Student: The target is the mRNA interferase MazF from Actinomycetes, and the site mixes hydrophobic side chains with exposed backbone and acidic residues. How can a nanobody cover the oily parts while satisfying the polar ones? I number both chains sequentially, without an antibody numbering scheme.

Target: MVNPRFGEVWNAPSGSVLPGGMLCLIVSSDDFNRIRRQYVIVEVVADQLSGDAIICDLGPIGVALTGAPFTVGSSWFAEAESPLAVLDKPIARRAADQIRAILGP

Starting nanobody: EVQLVESGGGLVQPGGSLRLSCAASGGTISGATIGWFRQAPGKEREFVAAINTSNGNTAYADSVKGRFTISADNSKNTAYLQMNSLKPEDTAVYYCAKIEYRGRTDWGQGTLVTVSS

Here is the predicted structure of the unmutated complex.
Amino acid sequence: MVNPRFGEVWNAPSGSVLPGGMLCLIVSSDDFNRIRRQYVIVEVVADQLSGDAIICDLGPIGVALTGAPFTVGSSWFAEAESPLAVLDKPIARRAADQIRAILGP
Amino acid sequence: EVQLVESGGGLVQPGGSLRLSCAASGGTISGATIGWFRQAPGKEREFVAAINTSNGNTAYADSVKGRFTISADNSKNTAYLQMNSLKPEDTAVYYCAKIEYRGRTDWGQGTLVTVSS
């Protein structure tokens, strides 16, 4: 069983909710992930969406859709082997900060 | 389905250089993001470098920044990793991958790099 961590980008292949999987960034903390066995993630896409999308540029990996976080269980990663990338801490924190900023007081 | 074949690994002394190649067939690397990853014995696979073949943007792991250079030649359907100033810590099996946003990432078979005196 794999242990996705904050700041990691994963391809969650078949066995997840989406056929063929989805590229996603883990934005929940390591403590939350370990204790809850749940993960708050954002989808990573190849390119910037138009207009008013809330996104975080991850460089050559793509852009994180930080305006649409969601929670998944450990079964999301049941057939995953390892992360595709581990983001530099400042980039990962920026994505989390954007999510934090859309939450109400 | 794209097939990726790594080559260029071998034994090299510390401070030496190697150039790895990742040749693609059955699909194109143009418009894709290609990554290099490495796995040392007993360790998790780690990210090394990536290139967006559409715009040429690159990223590197801190441990290789300044020493490794990723590039791509879309006309040859091949990505490269130039590794300079190699250290024993760089010893690993190196894999290339075509990163997939909706679907399973395609991986090569790996090529062994050993940095040892």

Tutor: That depends on which side chain goes where. All the structures and binding outcomes we discuss are computed, and none is measured. Each round modifies the baseline, the best design so far.

Student: Round one is T58W, in CDR2, where threonine only grazes the target's Pro60. What happens?

Tutor: Predicted binding is weaker, and no reliable pose emerges. Tryptophan may be too bulky here, though so faint an original contact explains little. The start remains the baseline.

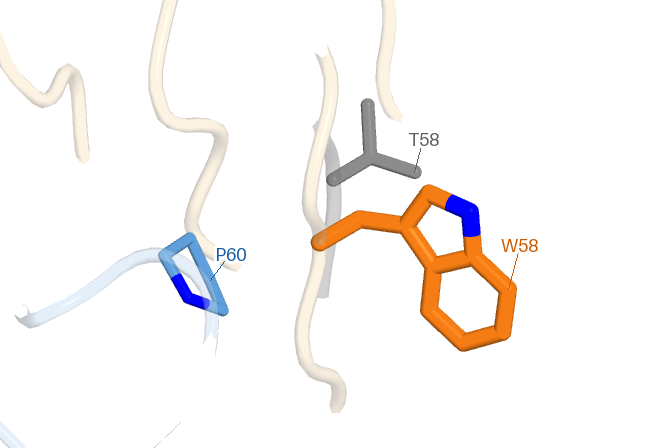
T58W beside target Pro60, with the old side chain gray, the new one orange and target residues blue. Only one of the repeated predictions is pictured each time, with dashes for its possible hydrogen bonds; the text goes by what most predictions agree on, which may be fewer bonds.

Student: What about R104T/T105D in CDR3? Arg104 rests on the target's Pro13, and Thr105 on its Leu84.

Tutor: The pair ranks lower, with an uncertain pose, and is dropped. A carboxylate beside leucine could be costly, but I cannot separate the two substitutions.

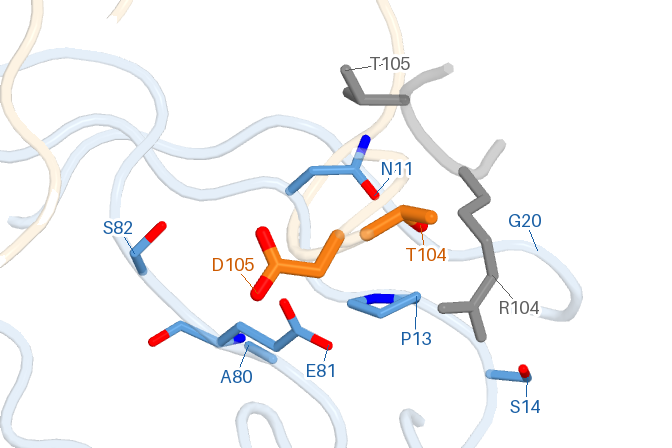
R104T/T105D near target Asn11, Pro13 and Ser14.

Student: Next is T33I/A50L. Thr33 in CDR1 hydrogen-bonds to the backbone of target Pro60, while Ala50 in CDR2 hardly reaches Pro60 and Ile61.

Tutor: This is expected to enhance affinity, so it becomes the baseline. Ile33 packs against Ile61, and Leu50 against Pro60 and Ala85. Together they probably fill out a hydrophobic patch, while the binder's Asn52 takes over the hydrogen bond to Pro60. Elsewhere, binder Arg45 pairs with Glu81 and Ile99 meets Leu23, although Ala59 leaves Pro60 and CDR3 loses backbone bonds to Asn11 and Gly20.

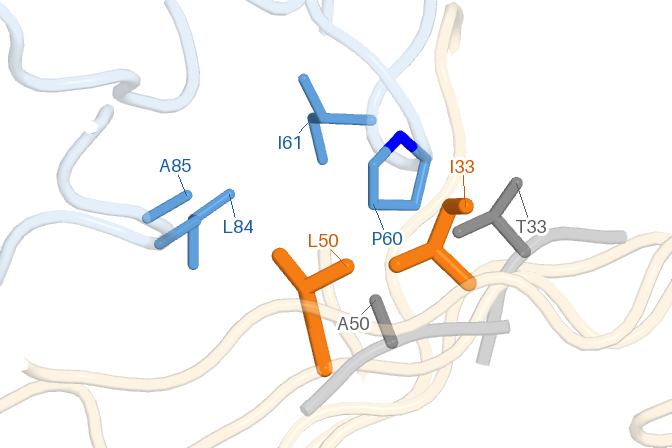
T33I/A50L with target Pro60, Ile61, Leu84 and Ala85.

Student: Then comes L50Y/Y101H. Leu50 has those new contacts, but what does Tyr101 do?

Tutor: From CDR3, it lies against the target's Leu23, Val44, Val45, Ala46 and Ile61. It also makes a backbone-to-backbone hydrogen bond with Leu23 and bonds to the backbone of Ile61. The variant ranks far lower and has no dependable pose. Histidine may cover that hydrophobic pocket poorly, or tyrosine may crowd position 50.

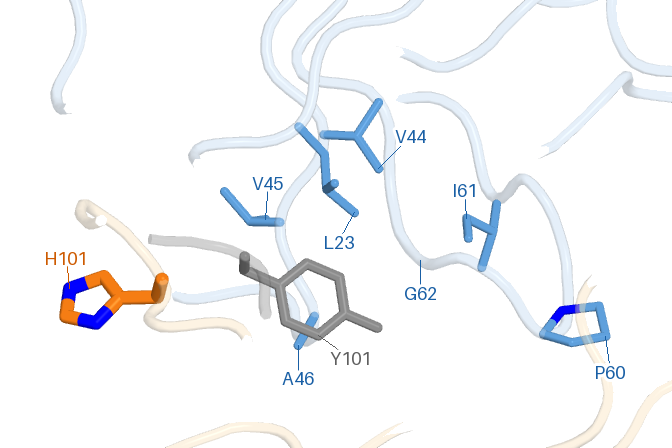
Y101H among target Leu23, Val44, Val45, Ala46 and Ile61.

Student: How does Y101R/R102G fare? It replaces the same tyrosine and its neighbor, which forms a salt bridge with target Glu43.

Tutor: Predicted binding is much weaker, with no clear placement. Plausibly the pocket disfavors a charge, and glycine cannot replace the salt bridge.

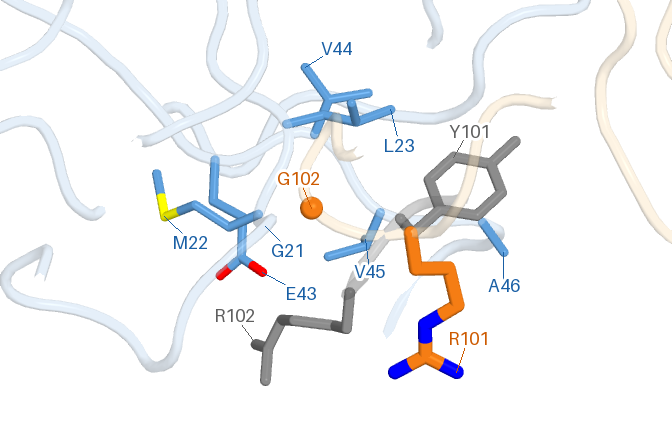
Y101R/R102G near target Leu23, Glu43 and Val45.

Student: And N57V/Y101M? Asn57 in CDR2 leans on target Pro60, and Tyr101 is still in its pocket.

Tutor: It is predicted to bind far more weakly, and its pose is unresolved. Methionine is hydrophobic but has neither a flat ring nor a hydroxyl, so oiliness alone may not suffice. Val57 could also be responsible.

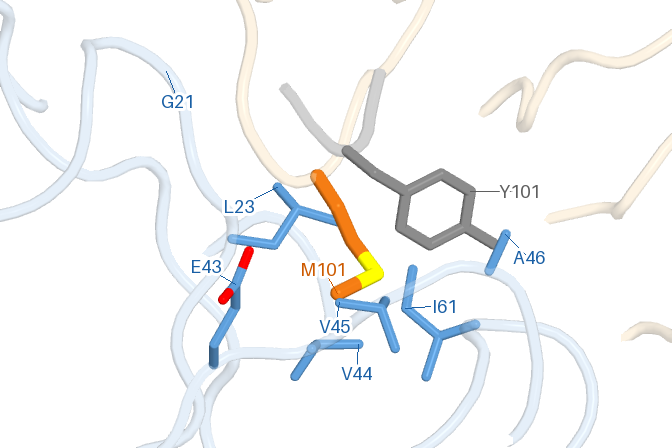
Y101M with target Leu23, Val44, Val45 and Ile61.

Student: Y101I/R104Q changes the pocket tyrosine along with Arg104, which now just brushes the target's Asn11, Ser14 and Glu79.

Tutor: That is expected to reduce affinity sharply, and no convincing pose remains. Since Arg104 contributes little contact, I suspect that short, branched isoleucine cannot reach across the pocket.

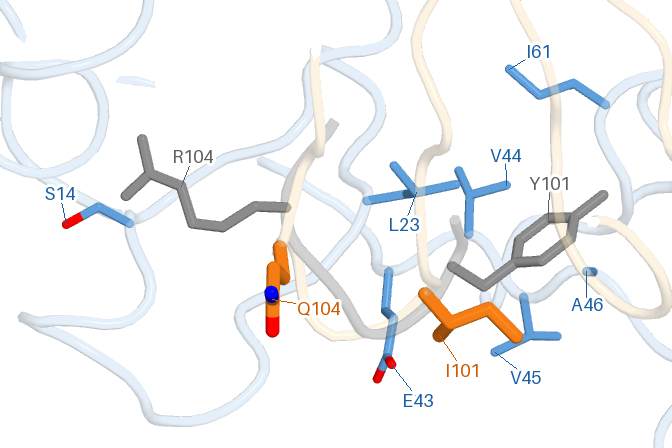
Y101I/R104Q near target Ser14, Leu23, Val45 and Ile61.

Student: What of R102D/G103N? Arg102 pairs with target Glu43, and Gly103 shares a backbone hydrogen bond with target Gly21.

Tutor: The design ranks far lower, without a trustworthy pose. Aspartate would face Glu43 with the same charge, a likely penalty. The effect of Asn103 itself is unknown.

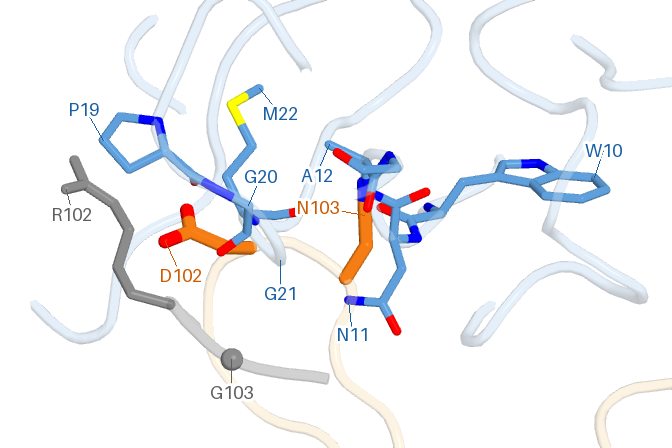
R102D/G103N near target Asn11, Gly20, Gly21 and Met22.

Student: Now I33F/E100Y. Ile33 sits against target Ile61, and Glu100 in CDR3 scarcely contacts Asn11 and Leu23.

Tutor: The pair is predicted to diminish binding greatly, leaving the pose in doubt. Either ring might be too large for its space.

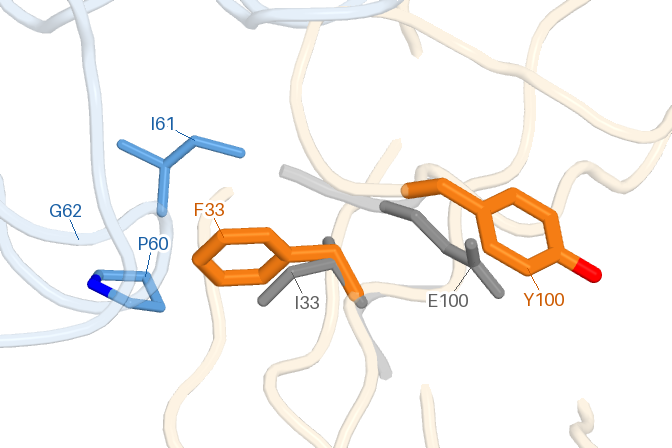
I33F/E100Y with target Pro60, Ile61 and Gly62.

Student: What does L50H do alone, replacing the leucine against target Pro60 and Ala85?

Tutor: Predicted binding is much weaker, and the binder finds no settled position. Taken with the tyrosine variant, this suggests that the patch prefers an aliphatic side chain to a ring bearing polar groups.

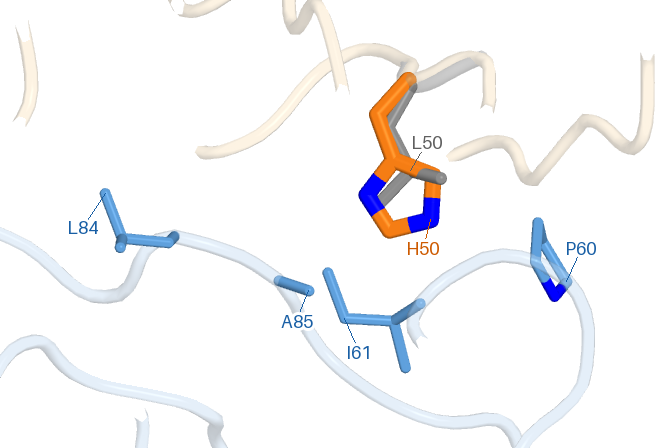
L50H with target Pro60, Ile61, Leu84 and Ala85.

Student: And N57Y, at the asparagine resting on target Pro60?

Tutor: It ranks far lower, with no reliable pose. Aromatic rings often stack well on proline, so the contacts don't explain this. The baseline still carries only T33I/A50L.

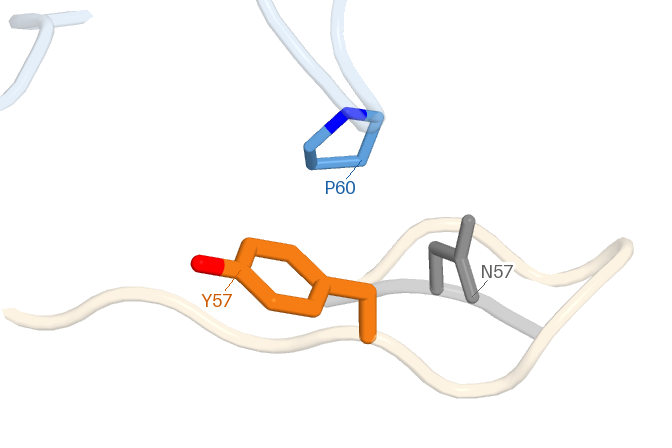
N57Y beside target Pro60.

Student: Next is N52R in CDR2. Asn52 touches target Pro60 and hydrogen-bonds to its backbone.

Tutor: This one is predicted to bind more tightly and becomes the baseline. Arg52 keeps both interactions, adding a hydrogen bond to the backbone of Ala46 and a salt bridge with Asp47. The binder's Ala59 also returns to Pro60. Arginine's length probably lets it lie along the proline while its charged tip reaches polar partners.

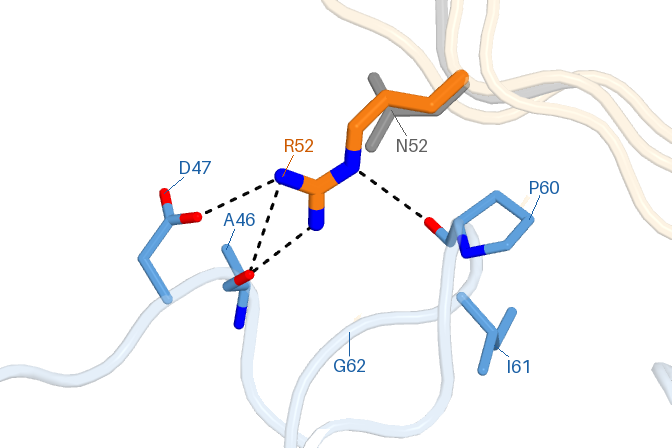
N52R with target Ala46, Asp47 and Pro60.

Student: What about T105F? Thr105 now only skims the target's Asn11 and Leu84.

Tutor: It is expected to reduce affinity greatly, and the pose is uncertain. A nearby leucine does not guarantee room for a ring. With aspartate also ranking lower in its pair, threonine may suit the loop's shape, though the contacts cannot show that.

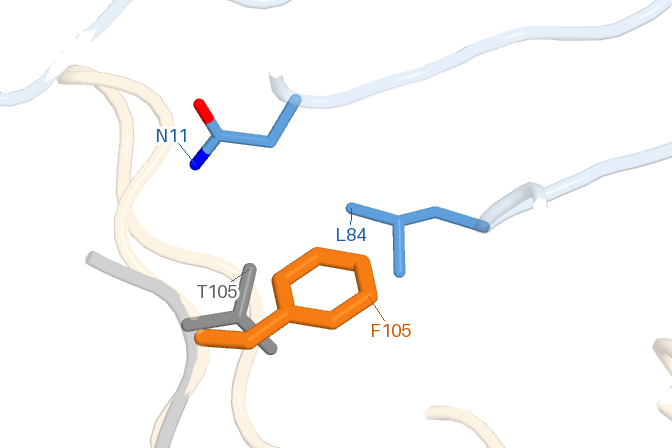
T105F beside target Asn11 and Leu84.

Student: Then Y101K/R102H. Tyr101 fills its pocket, while Arg102 pairs with target Glu43 and now lies against Leu18 and Met22.

Tutor: Predicted binding is far weaker, with no credible pose. Lysine would bring charge into hydrophobic surroundings, and the shorter, mostly neutral histidine is unlikely to keep the salt bridge.

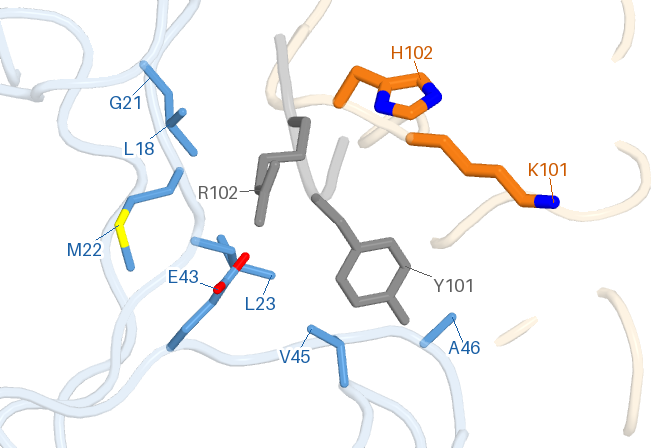
Y101K/R102H near target Leu18, Met22, Leu23 and Glu43.

Student: How does G103R do? The glycine's backbone currently hydrogen-bonds to target Asn11.

Tutor: It is predicted to boost binding, and we carry it forward. Arg103 keeps that bond, and both it and Arg104 gain backbone bonds with target Gly20. Meanwhile, binder Arg52 loses Ala46 and Asp47, and Arg45 loses a hydrogen bond to Ser82. The new bonds involve only backbone, so arginine may help by shaping the loop. Since asparagine was tried only alongside R102D, I cannot say whether other residues would serve.

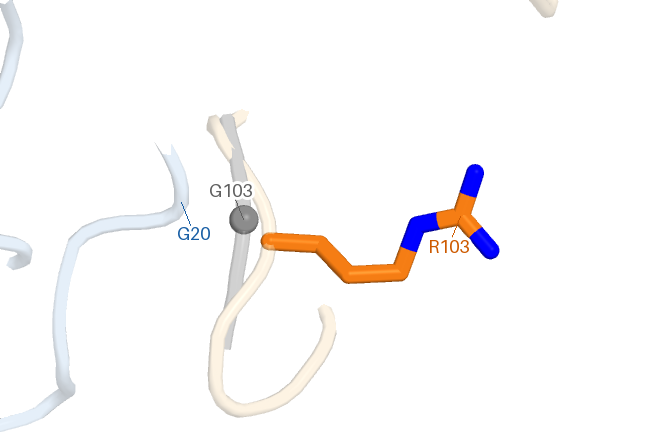
G103R beside target Gly20.

Student: And A59L/R104N? Ala59 in CDR2 touches target Pro60, and Arg104 has that backbone bond with Gly20.

Tutor: The pair ranks higher and becomes the baseline. Leu59 spans Pro60 and Leu87, whereas Asn104 only grazes Asn11 and Gly20. Binder Arg45 regains Ser82, Asn57 packs against Pro60, and Ile99 reaches Ile61. Wider hydrophobic coverage is a plausible reason, but neither substitution is tested alone.

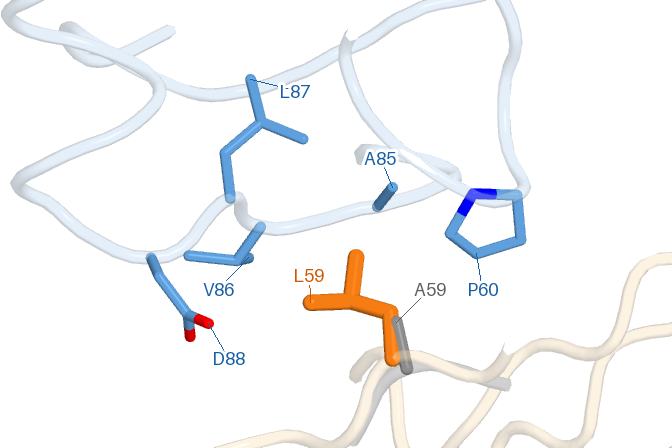
A59L with target Pro60, Ala85, Val86 and Leu87.

Student: What happens with I99N? In CDR3, Ile99 contacts the target's Leu23, Ile61 and Leu84.

Tutor: It is predicted to bind much more weakly, with no dependable pose, so isoleucine stays. An amide among those hydrophobic side chains would probably shed water without finding hydrogen-bond partners.

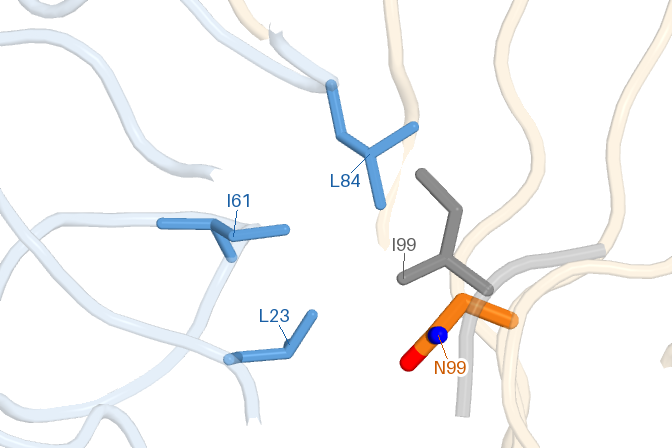
I99N among target Leu23, Ile61 and Leu84.

Student: Which design is best overall?

Tutor: The one carrying T33I/A50L/N52R/A59L/G103R/R104N. It ranks far higher than the start, and its interface is predicted with confidence.

Final nanobody: EVQLVESGGGLVQPGGSLRLSCAASGGTISGAIIGWFRQAPGKEREFVALIRTSNGNTLYADSVKGRFTISADNSKNTAYLQMNSLKPEDTAVYYCAKIEYRRNTDWGQGTLVTVSS

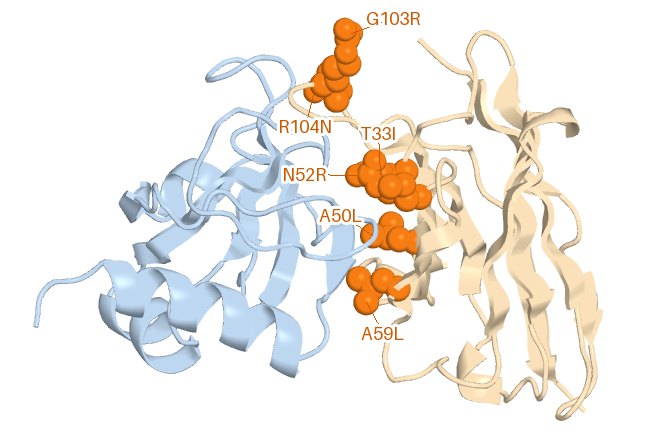
The final complex, with the target pale blue, the binder pale orange and side chains that differ from the start as orange spheres.

Student: So what does this target want from a binder?

Tutor: The predictions favor aliphatic side chains over its hydrophobic patches: binder Ile33 and Leu50 on Ile61, Leu59 on Pro60 and Leu87, and Ile99 among Leu23, Ile61 and Leu84. The framework's Phe37, Phe47 and Trp107 extend that cover along target Leu84 to Val86.

They also favor Tyr101 in the pocket by Leu23 and Val44 to Ala46, bonded to the backbone of Ile61, and Arg102 opposite Glu43. Every variant replacing either ranks far lower, though each includes a second substitution. Arginine suits binder positions 52 and 103, which bond to the backbone of Pro60 and Gly20 respectively. In the framework, Arg45 and Lys65 pair with target Glu81 and Asp88, while binder Asp62 remains close to Asp88, a possible repulsion left untested.

The predictions argue against polar residues at binder positions 50 and 99, an acid facing Glu43, and large rings at 57, 58 or 105.